An arginine on a short helical turn, close to a phenylalanine-bearing loop, marks the modelled binding site on a bacterial plasmid stabilization protein. The binder is a helical minibinder of 94 residues. All structures and binding effects described here are computed, and none has been measured.

Target sequence: MPAYKVSITSAAERDIDESVKYICRDNTAAADKWLREILDRIAFLEKFPARAPRIPEFSAVGEDYRHLVFRNHRIVFRIKGKAVIVMRVVHSARLLELDEHRE

Starting binder sequence: DEEEFEELLQQLLSVMIKMFQPNPSDKDHEELDEEFIDLVEKLMNGDEDIFKKMVKKFEKELPKNKDLDPDQYEDLMDILKQISDKVKKKHKQQ

Here is the predicted structure of the unmutated complex.
Amino acid sequence: MPAYKVSITSAAERDIDESVKYICRDNTAAADKWLREILDRIAFLEKFPARAPRIPEFSAVGEDYRHLVFRNHRIVFRIKGKAVIVMRVVHSARLLELDEHRE
Amino acid sequence: DEEEFEELLQQLLSVMIKMFQPNPSDKDHEELDEEFIDLVEKLMNGDEDIFKKMVKKFEKELPKNKDLDPDQYEDLMDILKQISDKVKKKHKQQ
Repeated sequence: MPAYKVSITSAAERDIDESVKYICRDNTAAADKWLREILDRIAFLEKFPARAPRIPEFSAVGEDYRHLVFRNHRIVFRIKGKAVIVMRVVHSARLLELDEHRE
Repeated sequence: DEEEFEELLQQLLSVMIKMFQPNPSDKDHEELDEEFIDLVEKLMNGDEDIFKKMVKKFEKELPKNKDLDPDQYEDLMDILKQISDKVKKKHKQQ
């Protein structure tokens, strides 16, 4: 039985969908691979979510928020009891994403 | 044995301490997490009694590490407990 139950917010689902659409513009196979890999890494948060660094701003107000970097994205999640709630999945470098559009 | 297992546990502790540092690059962060996953899989395939012995040995040294704050120390100990519990469950199923 897994130690934690993982869920994904609507905001994180929209983040993932946006990234899939962005990658799909150039390479459908790469988008499919990215989606599978990110979902597998998110599901793996059932195991050892406390390995991820705490986000200090939330610790100061008693909230257990953490982040992991995977495939150029930052998975932001909250630990509450035995629940792991994925809040956002954002591109690690917003400025690099904007720079790609300039070229 | 015990020597190889001790090396794996030391590597795991080193990886976790590095992940907790304030400035790992995104590339380093992802690589450390991949290392974490690999090391945990190897440790969970080991002997429960050996794992517990090595954790007790390292518990004496962890409070001396100035790179860990109290929350990080608690997270580290929680991870070691979770590994121990999973090794224990695997042993029961055999």

That arginine is target Arg51, and the phenylalanine is Phe48. The starting binder, which is the first lead, meets them with helices 2 and 4, placing mostly nonpolar side chains around Phe48 and acidic ones opposite the site's arginines.

The design F20A+D33E+E34Q is far less likely to bind than the starting binder, by the model. In the current lead, binder Asp33 forms salt bridges with target Arg41 and Arg51, Glu34 pairs with target Arg71, and Phe20 only grazes the surface. The variant has no reliable placement, so its contacts are unknown.

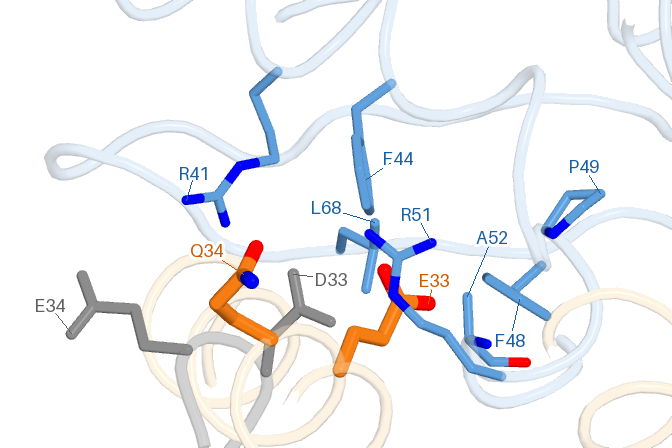
D33E+E34Q is overlaid on the lead's pose near target Arg41 and Arg51, with old side chains gray, new ones orange and target residues blue. Here and below, any dashes link polar atoms that lie close in one sampled model; the text follows the consensus of the predictions, so the two can differ.

D26Y+D33E+I79T underperforms severely in silico. Binder Asp26 normally pairs with target Arg74, and Ile79 rests against target Phe48, Ala50 and Arg51. No dependable complex emerges. The recurrence of D33E hints that side-chain length matters there, although other substitutions accompany it each time.

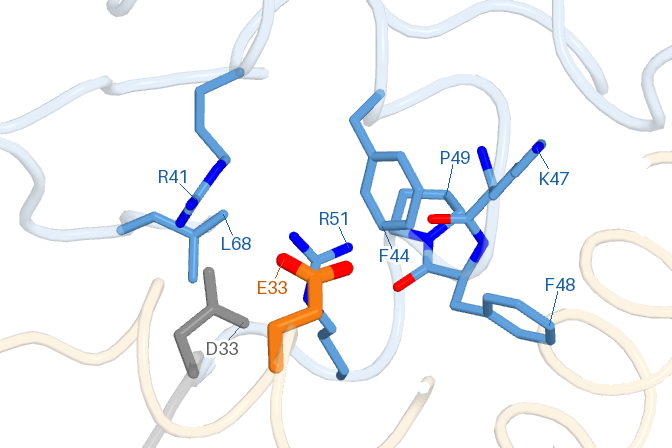
D33E is overlaid on the lead's pose beside target Arg41, Phe48 and Arg51.

Predicted binding is much weaker for D33T+D75M. The substitutions remove the carboxylates that engage target Arg41 and Arg51 from helix 2 and target Arg54 and Arg66 from helix 4. Lost charge pairing may be why the model cannot settle on an arrangement.

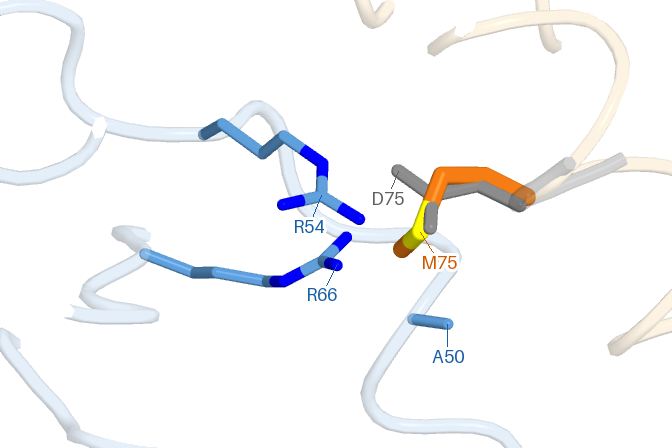
D75M is superimposed on the lead's pose near target Ala50, Arg54 and Arg66.

D26R+I79K+Q82F is expected to reduce affinity sharply. Positive charges replace the acid facing target Arg74 and the isoleucine beside target Arg51, while phenylalanine replaces a glutamine lying on target Phe48. Repulsion is plausible, but there is no trustworthy pose to confirm it.

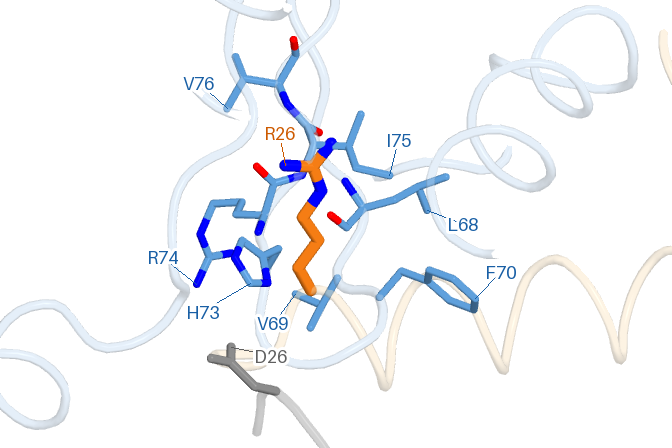
D26R is placed on the lead's pose beside target Val69 and Arg74.

With E34W+I79W, predicted binding is far weaker. Bulky rings replace the binder's Glu34, a partner of target Arg71, and Ile79, which fits against target Phe48, Ala50 and Arg51. The complex is too uncertain to show whether crowding or lost charge is responsible.

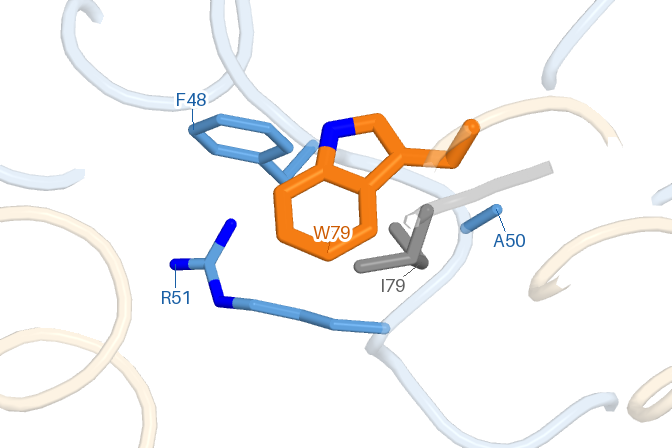
I79W is overlaid on the lead's pose against target Phe48, Ala50 and Arg51.

H29V+E30L greatly underperforms the current lead in silico. Binder His29 ordinarily lies across target Pro53 and the strand from His67 to Val69, and Glu30 engages the side chain and backbone of target Arg71. Leucine cannot make those polar interactions, which may contribute to the lack of a credible pose.

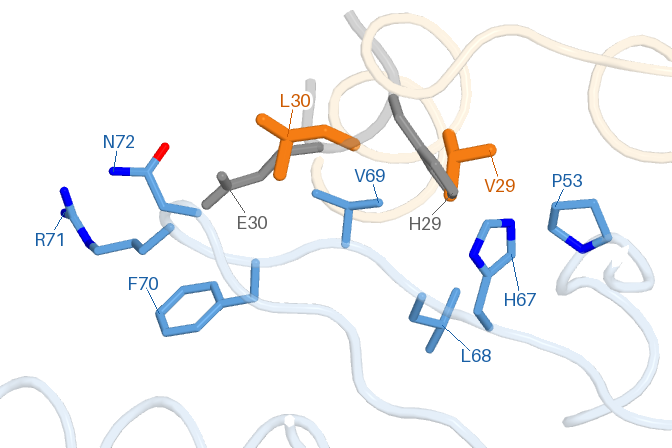
H29V+E30L is shown with target Pro53, His67, Val69 and Arg71.

The model rates D33N+F36W+I83V as much less likely to bind. Asparagine removes the charge facing target Arg41 and Arg51, and the other substitutions resize side chains that touch target Phe48. The docking is unresolved, and the effects cannot be separated.

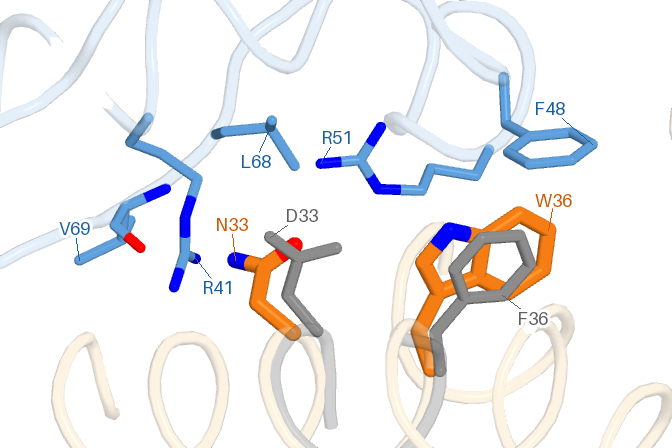
D33N+F36W is superimposed on the lead's pose near target Arg41, Phe48 and Arg51.

H29Q+E34N+Q82M leaves predicted binding about the same and is not carried forward. Of the histidine's contacts, binder Gln29 retains only target Val69. Asn34 trades the salt bridge with target Arg71 for a hydrogen bond to Arg41, and Met82 reaches target Lys47 as well as Phe48. These positions appear to allow some variation.

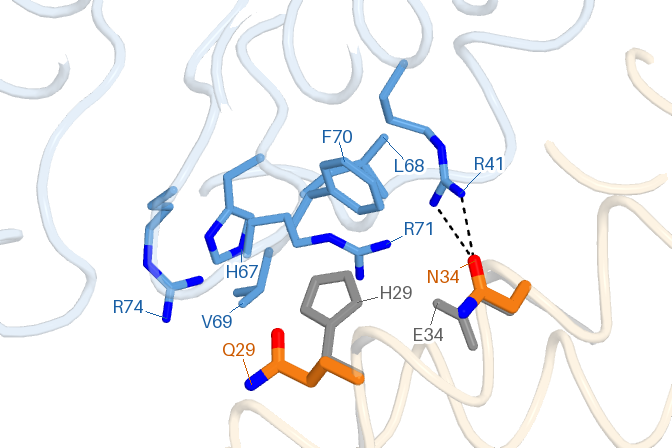
H29Q+E34N is shown with target Arg41, Val69 and Arg71.

D71E+Q82D+K86Y performs on a par with the current lead in silico, so the starting binder stays. Binder Glu71 adds a salt bridge to target Arg54, Asp82 still touches target Phe48, and Tyr86 spans target Lys47 and Phe48. The added contacts bring no evident net benefit.

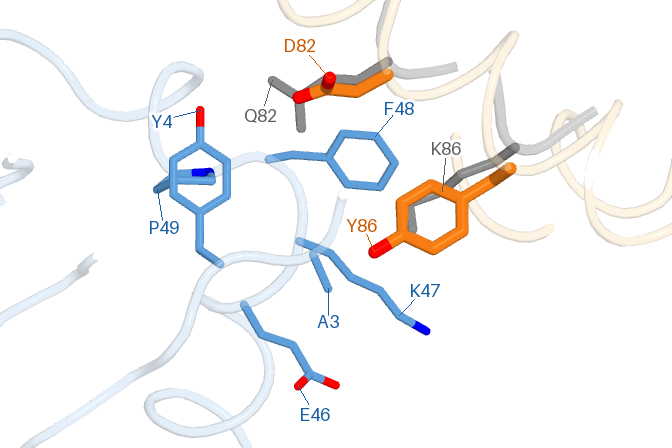
Q82D+K86Y appears beside target Tyr4, Lys47 and Phe48.

M16Q+F20R+E34D is expected to enhance affinity and becomes the current lead. On helix 1, where Met16 and Phe20 hardly engage the target, Gln16 now hydrogen-bonds to the backbone of target Arg51. Binder Arg20 bonds to the target backbone from Ala50 to Ala52 and leans on Pro53, despite the like charge of target Arg66 nearby. Asp34 moves its salt bridge from target Arg71 to Arg41, while binder Ile79 loses target Phe48 and Ala50. The backbone bonds plausibly drive the gain, though no substitution is tested alone.

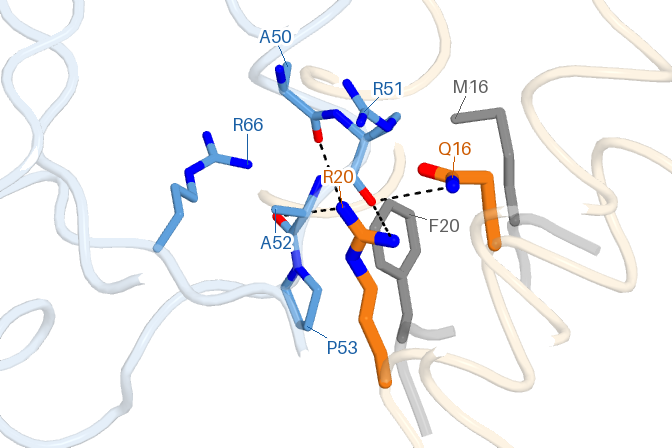
M16Q+F20R is shown with target Ala50, Arg51, Ala52, Pro53 and Arg66.

Against this new lead, R20L+H29N+Q82F has weaker predicted binding. Binder Leu20 gives up the arginine's backbone hydrogen bonds. Asn29 gains bonds to the backbone of target His67 and Val69, and Phe82 exchanges a backbone bond to target Phe48 for contact with Lys47. The new interactions apparently do not cover the losses.

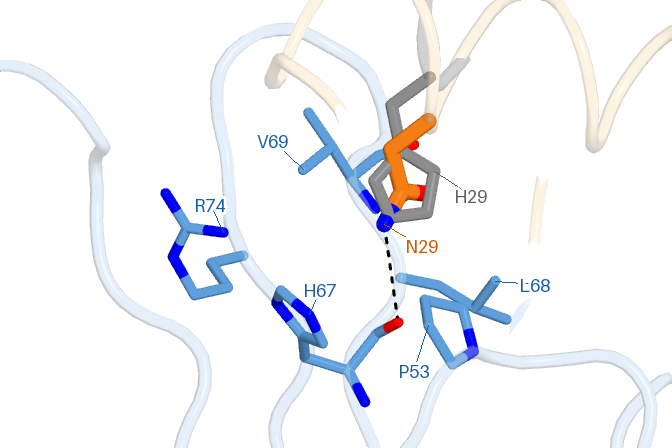
H29N appears alongside target His67, Leu68 and Val69.

D33Y+D75Q+Q82I is far less likely to bind, by the model. It strips out the acids paired with target Arg41, Arg51, Arg54 and Arg66, along with the amide bonded to the backbone of target Phe48. As with the earlier removal of both aspartates, no convincing complex forms.

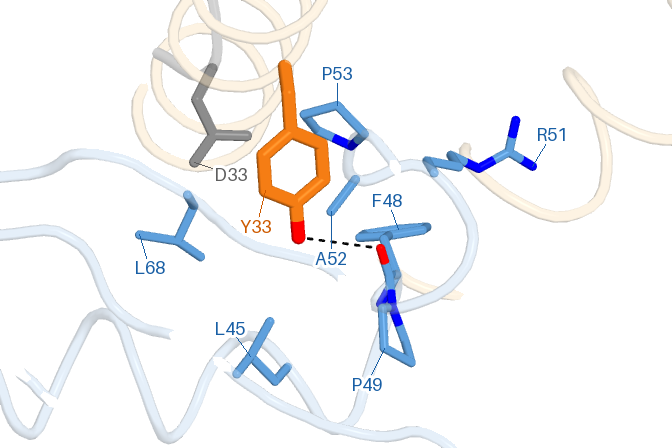
D33Y is shown near target Phe48, Arg51 and Leu68.

H29M+I83L outperforms the current lead in silico and replaces it. Binder Met29 keeps the histidine's contacts with target Pro53, His67 and Val69 but not Leu68, and Leu83 sits on target Phe48 as isoleucine does. Along helix 4, Asp78, Gln82 and Lys86 pick up target Ala50, Tyr4 and Lys47, respectively. A better-seated helix may explain the gain, which cannot be assigned to either substitution.

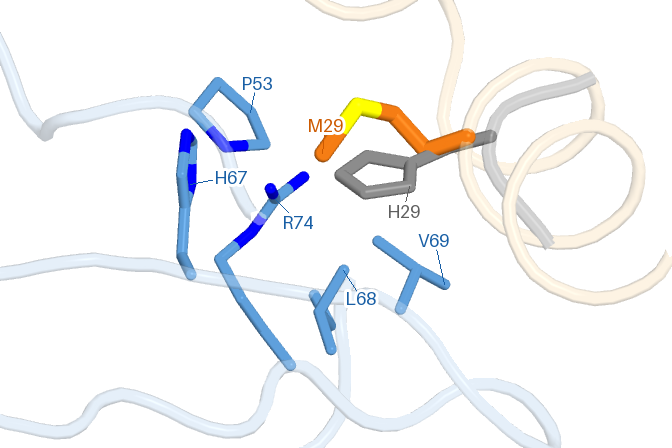
H29M is shown against target Pro53, His67 and Val69.

Q16A+L83E+K86R is expected to reduce affinity substantially. Binder Ala16 touches target Phe48 but loses the bond to the Arg51 backbone, and neither Glu83 nor Arg86 holds a stable contact. The binder shifts, and its Arg20 loses backbone bonds to target Ala50 and Arg51. A carboxylate is probably a poor replacement for leucine beside an aromatic ring.

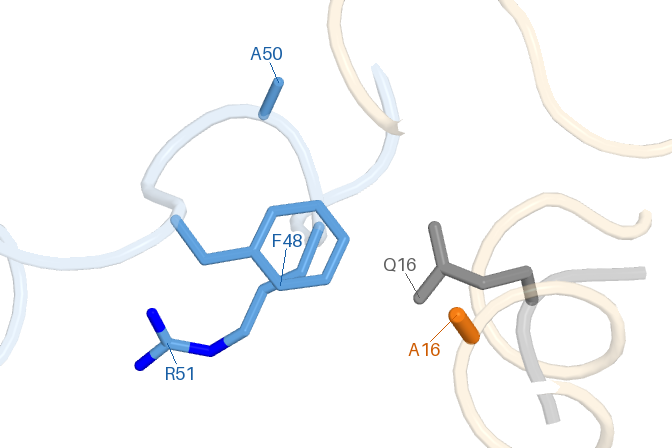
Q16A appears with target Phe48, Ala50 and Arg51.

For I37L+V40A+D75V, predicted binding is much weaker. Binder Leu37 and Ala40 keep their packing partners, with Leu37 adding target Arg51, but Val75 cannot form the salt bridges to target Arg54 and Arg66. That loss is a likely contributor, even though binder Asp71 takes up Arg66.

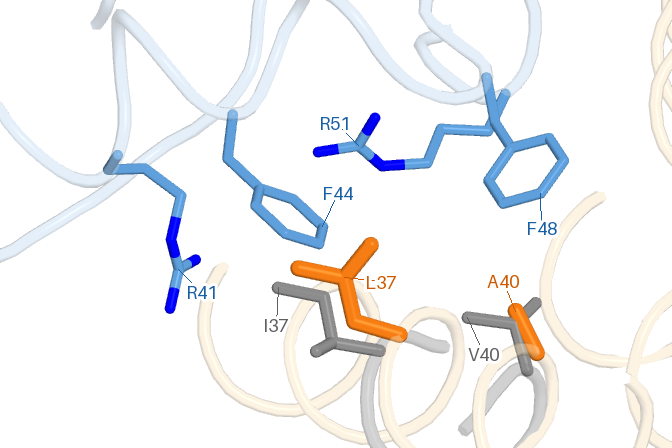
I37L+V40A is shown with target Arg41, Phe44, Phe48 and Arg51.

R20L+D49K underperforms by a wide margin in silico. Binder Leu20 merely brushes target Pro53, and the bonds to the backbone from Ala50 to Ala52 disappear. Binder position 49, on helix 3, has no persistent target contact before or after. This points to the loss of Arg20, although the charge reversal could act at a distance.

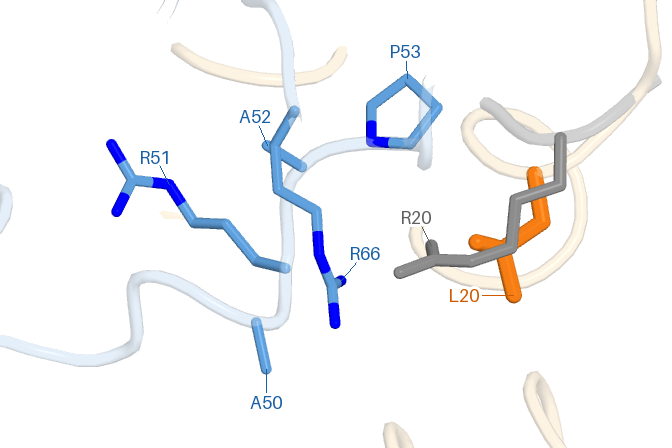
R20L appears beside target Ala50, Arg51, Ala52 and Pro53.

D26E+E30Q+I37Y is less likely to bind than the current lead, by the model. Binder Glu26 preserves the aspartate's contacts. Gln30 keeps the backbone bond to target Arg71 but loses the salt bridge and its contact with Val69. Tyr37 retains target Phe44 but not Arg41, and binder Val40 leaves target Phe48. Positions 30 and 37 therefore seem the likelier causes.

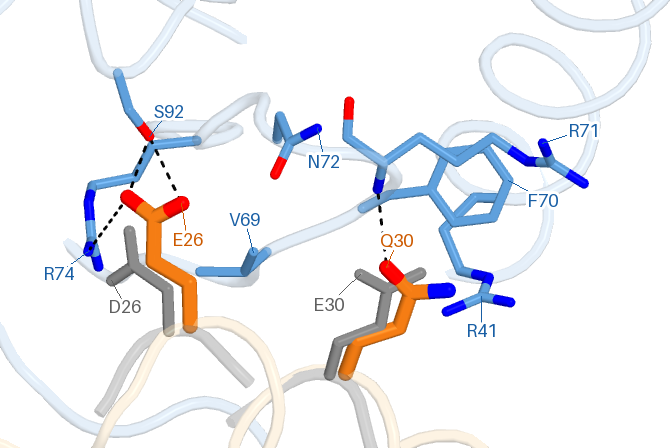
D26E+E30Q is shown with target Val69, Arg71, Arg74 and Ser92.

The best design overall carries M16Q+F20R+H29M+E34D+I83L. Its predicted binding is far stronger than that of the starting binder, and its interface is modelled with confidence.

Best binder sequence: DEEEFEELLQQLLSVQIKMRQPNPSDKDMEELDDEFIDLVEKLMNGDEDIFKKMVKKFEKELPKNKDLDPDQYEDLMDILKQLSDKVKKKHKQQ

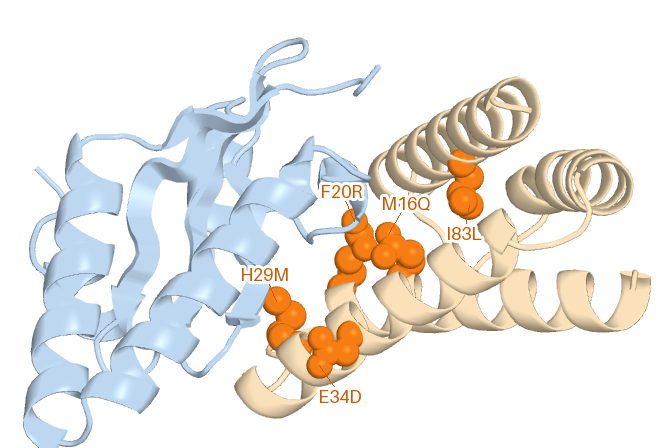
The whole complex shows the target in pale blue and the binder in pale orange, with side chains that differ from the start as orange spheres.

The predictions favor a binder that meets this target's arginines with acids: Asp26 for target Arg74, Glu30 for Arg71, Asp33 for Arg41 and Arg51, and Asp75 for Arg54 and Arg66. They also favor hydrogen-bond donors on helix 1, Gln16 and Arg20, that reach the target backbone around Arg51. Nonpolar binder residues complete the interface, with Phe36, Val40 and Leu83 around target Phe48, Ile37 on Phe44, Ile79 on Arg51, and Met29 between Pro53 and the strand. Binder positions 34, 71 and 82 appear more permissive.

Because every design combines substitutions, the cautions are inferences. The predictions disfavor replacing binder Asp33, even with glutamate, neutralizing the acids at 26, 30 or 75, exchanging Arg20 for leucine, and introducing charge at 79 or 83 or tryptophan at 36 or 79.